# Nanobody variants against a Bacillota tetratricopeptide repeat protein

Target sequence: MELFSKKKNEEVAIDELTLQIKAKLDELAEKGSQLEEEEQYEEAIQVWKEALSLIPEPQQFYSETMWFLAAIGDIYFQKRQYEKAHECFDKARGNLSGEGYGNPFVMLRLGECCLEIGDEKNATEYLLRAYMFEGKEIFEPDEDGNDDGKKYFDYLRTHVENIE

Starting nanobody, numbered sequentially along the chain: QGQLVESGGGLVQPGGSLRLSCADAGDVSSHDETAWYRQAPGKERELVARISYDGITSYADFVKGRFTISRDNAKSTLYLQMNSLKPEDTAMYYCARRSYRKIAVIYWGQGTRVTVSA

Predicted structure:
């Protein structure tokens, strides 16, 4: 396995096995999302954990690991189970030697979890990263949702200078 | 969400070129992951090219430098330039997007057919 390749489809002659696993992971991702839409949260988590179990070791070398960790973590976050959500998003952050540092949603959720569990140093850092990627809009509710993002944006504004 | 609409497919002779386009009517972030996939009859869907959340491009082994993925963020359009086409490239080609907010969810276009035939 090429441990440091960022071009997943340049991997060696085992591509057919990798493609078969990817097809199954895509199927499970969709199944979990359908269960989530039906508010069957425990079942969605179980499906996404099944997907994680199919990813070869070391799992952190695959972007797919971050997909399912973020999906599971977001369910825990919406249920206000911040310690469990934090665990998921922290693993997602470190995936592929830090791929999660480049994902605005992972930064947002991890920062929010950090604040809720009392880790203000990391909360400020991760929320700032999310802000630097997408601006204040990442903290605003979408068209259909109520969103507690204002709380976290207000926190950031009081702890970092020059936040507009 | 958005509506992904592919275009640019068609019938072409071996060695020819096609440029596929994918228009996305939704709000596309430069931090979304976007990709082209293809599916030939009787085969599983496979990744062709990808632009990751941090803007890095990657390609399937079979591309061997023949295809180029690109994105025009101002127009919310994804492209696949395909050169030196081979009969083996015959497939339905799909564009796909993962919002950075819902990365376990992938949105698919309807597909555009590419046929490479002598």

All structures and binding effects described here are computed, not measured.

## R98F

Q: What happens when Arg98, in the binder's CDR3 loop, becomes phenylalanine?

A: The variant is predicted to bind far worse than the starting nanobody, which remains the parent sequence. Arg98 rests against target Trp67, whereas the variant has no reliable binding geometry. An aromatic ring apparently cannot replace arginine's reach or charge.

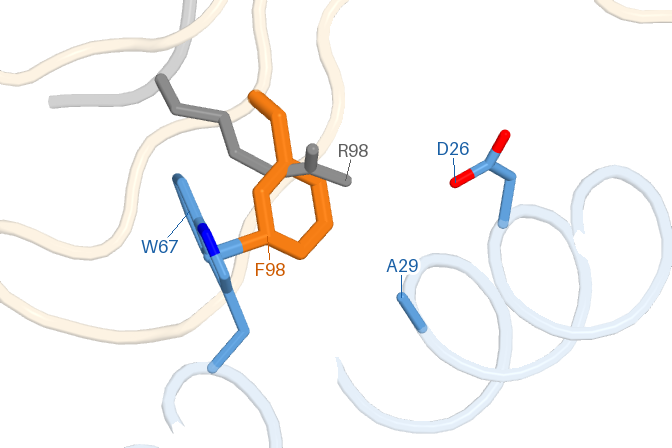
R98F near target Asp26, Ala29 and Trp67, with the old side chain gray, the new one orange and target residues blue. In every panel, a dashed line is a polar contact in that particular model; a bond that most other predictions lack is treated as absent in the text.

## R50D and Y53E

Q: How do two acidic substitutions in CDR2 fare?

A: Predicted binding is far worse, and neither is kept. Binder Arg50 grazes target Ser63 and binder Tyr53 lies against target Met66, but the variant cannot be placed with confidence. Added negative charge may suit this acidic target poorly.

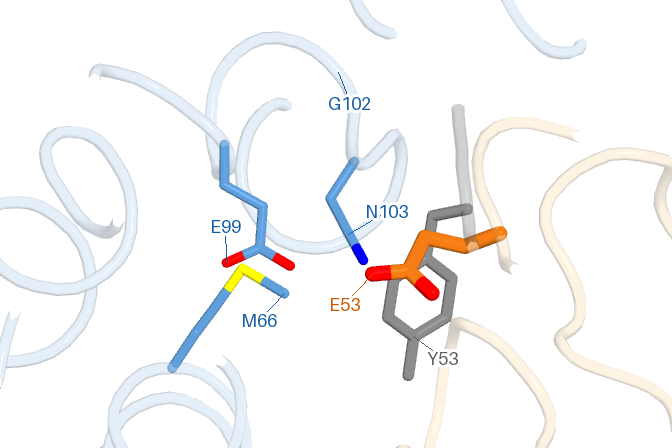
Y53E near target Met66, Glu99 and Asn103.

## Y53F and I103L

Q: What comes of removing a hydroxyl in CDR2 and moving a side-chain branch in CDR3?

A: The pair is predicted to bind better and enters the parent sequence. Binder Phe53 keeps the contact with target Met66 and adds Asn103. Binder Leu103, like isoleucine, covers target Met66, Trp67 and Ala70. Elsewhere, binder Asp61 no longer sits close to the like-charged target Asp15. Either substitution could be responsible.

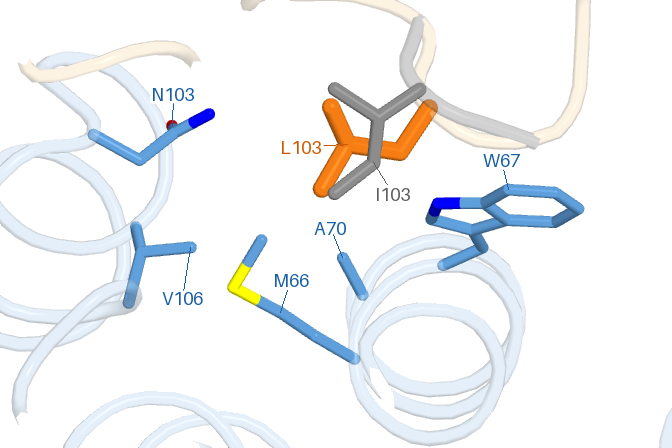
I103L beside target Met66, Trp67 and Ala70.

## V105K

Q: How does lysine compare with valine at CDR3 position 105?

A: With lysine, the nanobody is predicted to bind better, so it is kept. Val105 only brushes target Ser33, while the longer, positive Lys105 forms a salt bridge with target Glu37, a likely source of the gain. Binder Arg101 also gains a bridge to target Asp147.

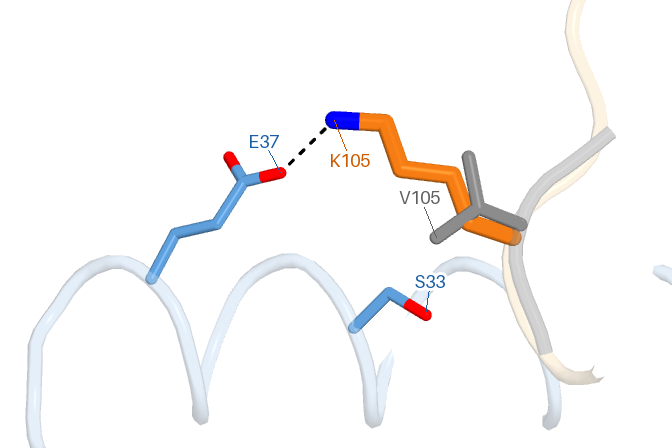
V105K beside target Ser33 and Glu37.

## R98L and Y100L

Q: What if leucine replaces both Arg98 and Tyr100 in CDR3?

A: This variant is predicted to bind far worse and is dropped. In the parent sequence, Arg98 meets target Trp67, and Tyr100 covers target Pro104, Phe105 and Glu134. The leucines yield no dependable complex, perhaps because they are shorter and lack polar groups.

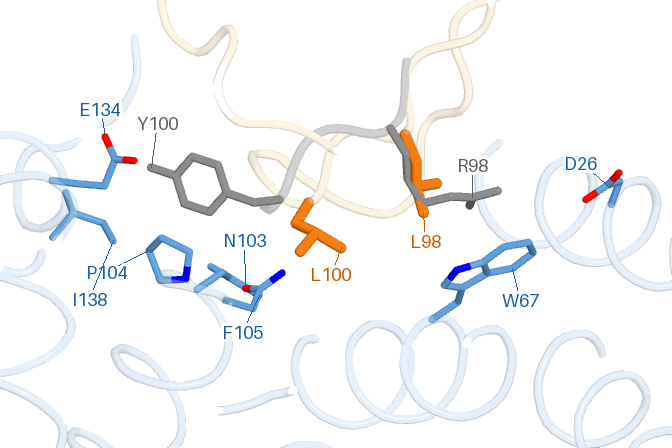
R98L and Y100L laid onto the parent's pose, near target Asp26, Trp67, Phe105 and Glu134.

## S52R

Q: What does arginine do in place of CDR2 Ser52?

A: It is predicted to make binding better and joins the parent sequence. Serine has no lasting contact, whereas Arg52 reaches target Glu99 in a loop, packing against it and pairing with its charge. Binder Arg50 also gains a hydrogen bond to target Ser63. These gains seem to outweigh binder Glu33 approaching the same glutamate and binder Arg101 losing its salt bridge.

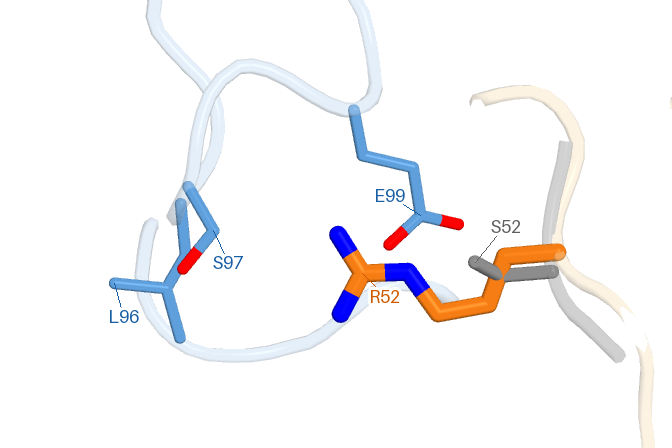
S52R beside target Leu96, Ser97 and Glu99.

## L103G

Q: What follows when CDR3 Leu103 becomes glycine?

A: Predicted binding is worse, so leucine stays. Its packing against target Met66, Trp67 and Ala70 shrinks to a faint touch on Trp67, and binder Ala104 loses a backbone hydrogen bond to target Ser33. New contacts, including a salt bridge from binder Arg98 to target Asp26, apparently cannot make up for the uncovered hydrophobic patch.

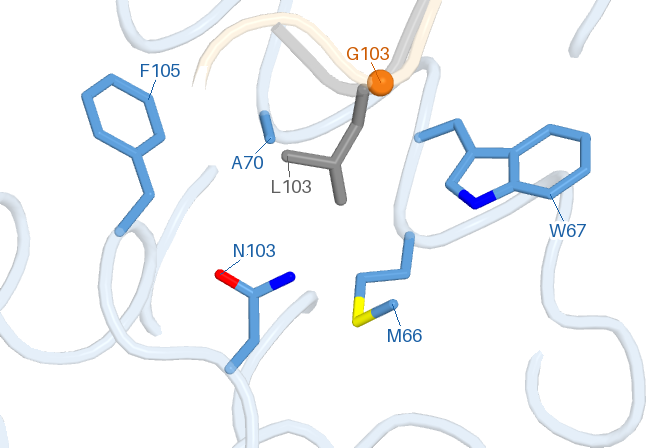
L103G beside target Met66, Trp67 and Ala70.

## F53W and K105V

Q: How does a larger ring at CDR2 position 53 combine with valine at CDR3 position 105?

A: The combination is predicted to bind far worse and is set aside. Trp53 leaves target Met66 for the loop residues Gly98, Glu99 and Gly102. Binder Lys105, now paired with target Glu30, gives way to a valine that merely skims target Ser33. The earlier V105K result suggests that this explains part of the loss.

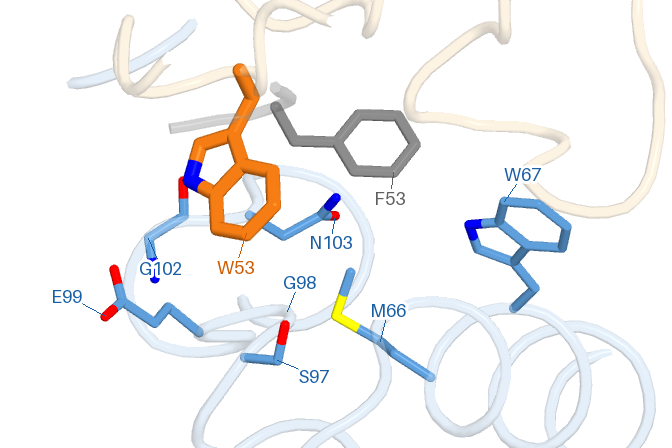
F53W among target Met66, Gly98, Glu99 and Gly102.

## R98F and R101V

Q: What if two CDR3 arginines become hydrophobic residues?

A: Binding is predicted to be far worse, and both arginines stay. Arg98 normally contacts target Trp67 and Arg101 target Phe105, but the variant's placement is uncertain. R98F alone is already very costly, so this says little about R101V.

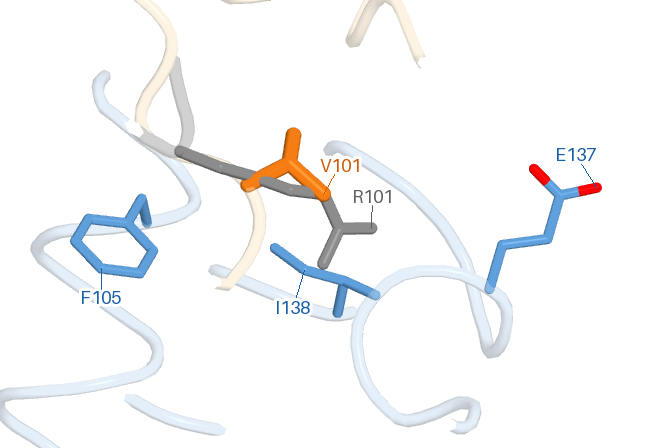
R101V near target Phe105, Glu137 and Ile138.

## Y100S and L103F

Q: How does CDR3 respond to a smaller residue at 100 and a larger one at 103?

A: The variant is predicted to bind far worse and is not kept. Binder Tyr100 and Leu103 cover the patches around target Phe105 and Trp67, respectively. Serine may leave a gap and phenylalanine may crowd its site, but no trustworthy complex emerges to show either.

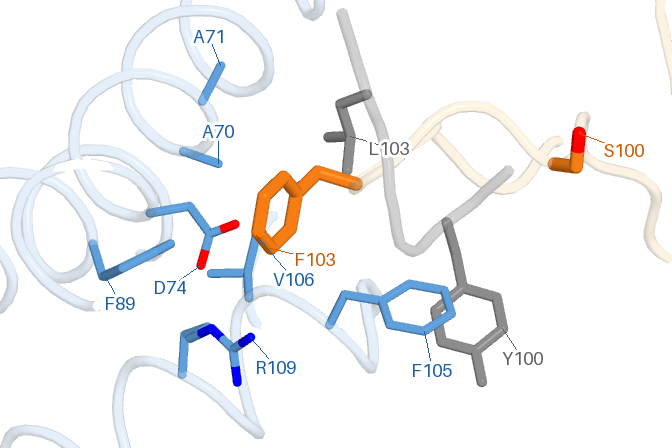
Y100S and L103F with target Ala70, Asp74 and Phe105.

## L103S and I106R

Q: What is the effect of two polar substitutions in CDR3?

A: Predicted binding is far worse, leaving the parent sequence unchanged. The nanobody docks differently. Its Arg106 bridges to target Glu30 and Glu37, where isoleucine hardly reaches Glu30, but its Ser103 loses hold of the patch around target Trp67. The new charge pairs seem unable to replace that packing.

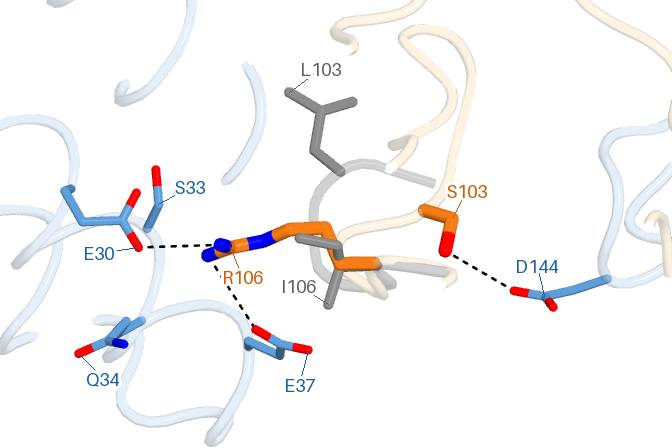
L103S and I106R near target Glu30, Ser33 and Glu37, with the old binder laid onto the new pose.

## F53R and Y59L

Q: What happens when two CDR2 aromatics become arginine and leucine?

A: The variant is predicted to bind better, and both substitutions carry forward. The nanobody shifts, and its Arg53 trades target Met66 for packing on Pro104 and a salt bridge with Glu134. Where binder Tyr59 has no stable contact, Leu59 lies against target Glu11 and makes backbone hydrogen bonds with target Val12 and Ile14, as neighboring strands do.

In CDR1, Ser29 and His31 lose contacts, while Asp32 hydrogen-bonds to target Trp67 and Asn103, and binder Glu33 settles against that tryptophan. Neither substitution can be credited alone.

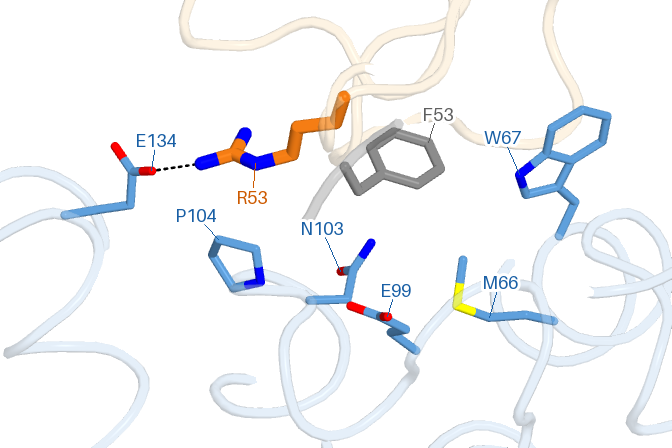
F53R among target Met66, Pro104 and Glu134.

## L103I

Q: How does isoleucine compare with leucine at CDR3 position 103?

A: The isoleucine variant is predicted to bind worse, so leucine remains. Both rest on target Trp67, and binder Lys105 even gains a backbone hydrogen bond to target Ser33. The contacts do not explain this result.

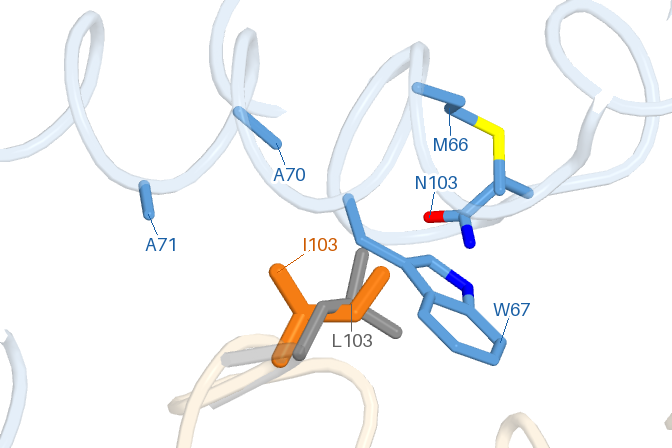
L103I beside target Met66, Trp67 and Ala70.

## E33L and R52H

Q: What do leucine at CDR1 position 33 and histidine at CDR2 position 52 bring?

A: Together they make predicted binding worse and are dropped. Binder Leu33 still contacts target Trp67, but His52 lacks arginine's hydrogen bond to the target Ser97 backbone. Binder Asp32 also loses its hydrogen bonds, and binder Asp61 nears the like-charged target Asp15. A new bond from binder His31 to target Glu134 appears insufficient to compensate.

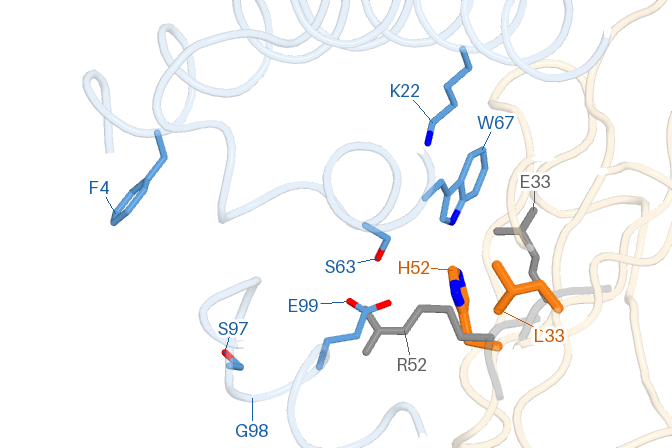
E33L and R52H near target Trp67, Ser97 and Glu99.

## R52S

Q: What if CDR2 position 52 returns to serine?

A: The nanobody is predicted to bind far worse, so arginine is retained. The hydrogen bond to the target Ser97 backbone disappears, as does packing between binder Tyr37 and target Asp26. Arginine's reach to this loop seems to matter both before and after the shift in pose.

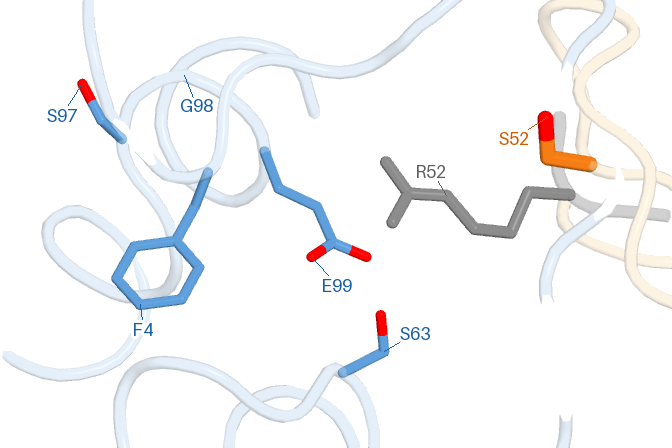
R52S beside target Ser97, Gly98 and Glu99.

## Y100V and K105L

Q: How do aliphatic residues fare at CDR3 positions 100 and 105?

A: Predicted binding is worse, and neither is adopted. Tyr100 spreads over target Pro104, Phe105, Glu134 and Ile138, a surface that valine only grazes. Binder Leu105 cannot form lysine's salt bridge with target Glu37. Both losses plausibly contribute.

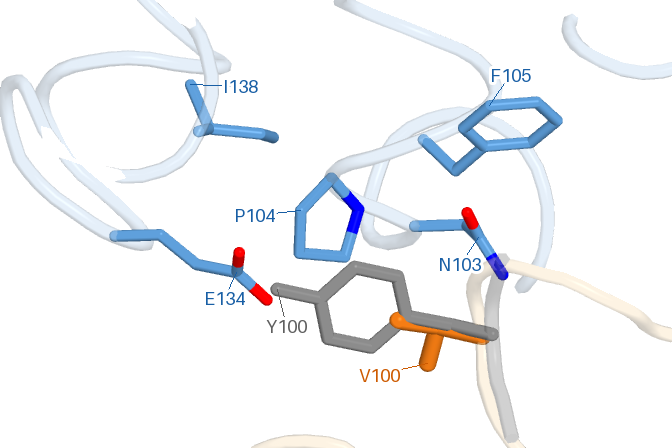
Y100V near target Pro104, Phe105, Glu134 and Ile138.

## K105Q

Q: What happens with glutamine at CDR3 position 105?

A: This variant is predicted to bind worse, and lysine stays. A glancing contact with target Ser33 replaces the salt bridge to Glu37. Glutamine is long and polar but neutral, which points to charge as lysine's advantage.

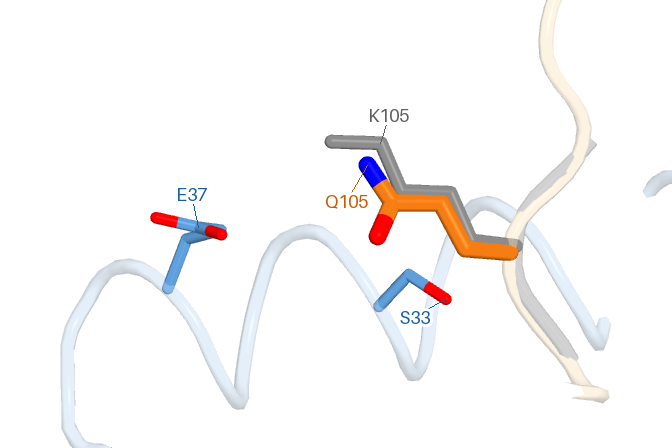
K105Q beside target Ser33 and Glu37.

## S52R, Y53R, Y59L, I103L and V105K

The best design overall carries these substitutions. It is predicted to bind far better than the start, with a confidently modelled interface.

Final sequence: QGQLVESGGGLVQPGGSLRLSCADAGDVSSHDETAWYRQAPGKERELVARIRRDGITSLADFVKGRFTISRDNAKSTLYLQMNSLKPEDTAMYYCARRSYRKLAKIYWGQGTRVTVSA

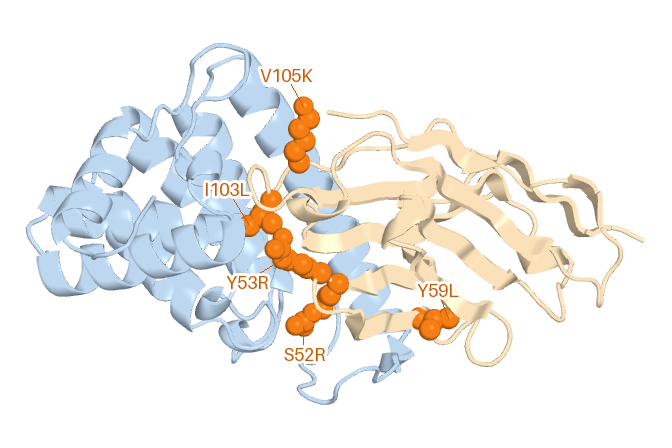
The final complex, with the target pale blue, the binder pale orange and side chains that differ from the start as orange spheres.

## What this target wants from a binder

The predictions favor a CDR3 that covers the target's exposed aromatics, with Arg98 and Leu103 on target Trp67, and Tyr100 and Arg101 on target Phe105. Around this core, they favor long, positive side chains facing acids: binder Arg53, Arg98, Arg101 and Lys105 pair with target Glu134, Asp26, Asp147 and Glu37, respectively. Binder Arg52 reaches the target Ser97 backbone, while binder Thr57, Leu59 and Asp61 bond through their backbones to the target strand at Val12 and Ile14.

Support is clearest for binder Arg52, Arg98, Leu103 and Lys105, each tested by single substitution. The predictions disfavor shortening residue 52, making 98 hydrophobic, shrinking or rebranching 103, and neutralizing 105. Paired substitutions also argue, less directly, against acids at 50 and 53 and against smaller replacements for Tyr100.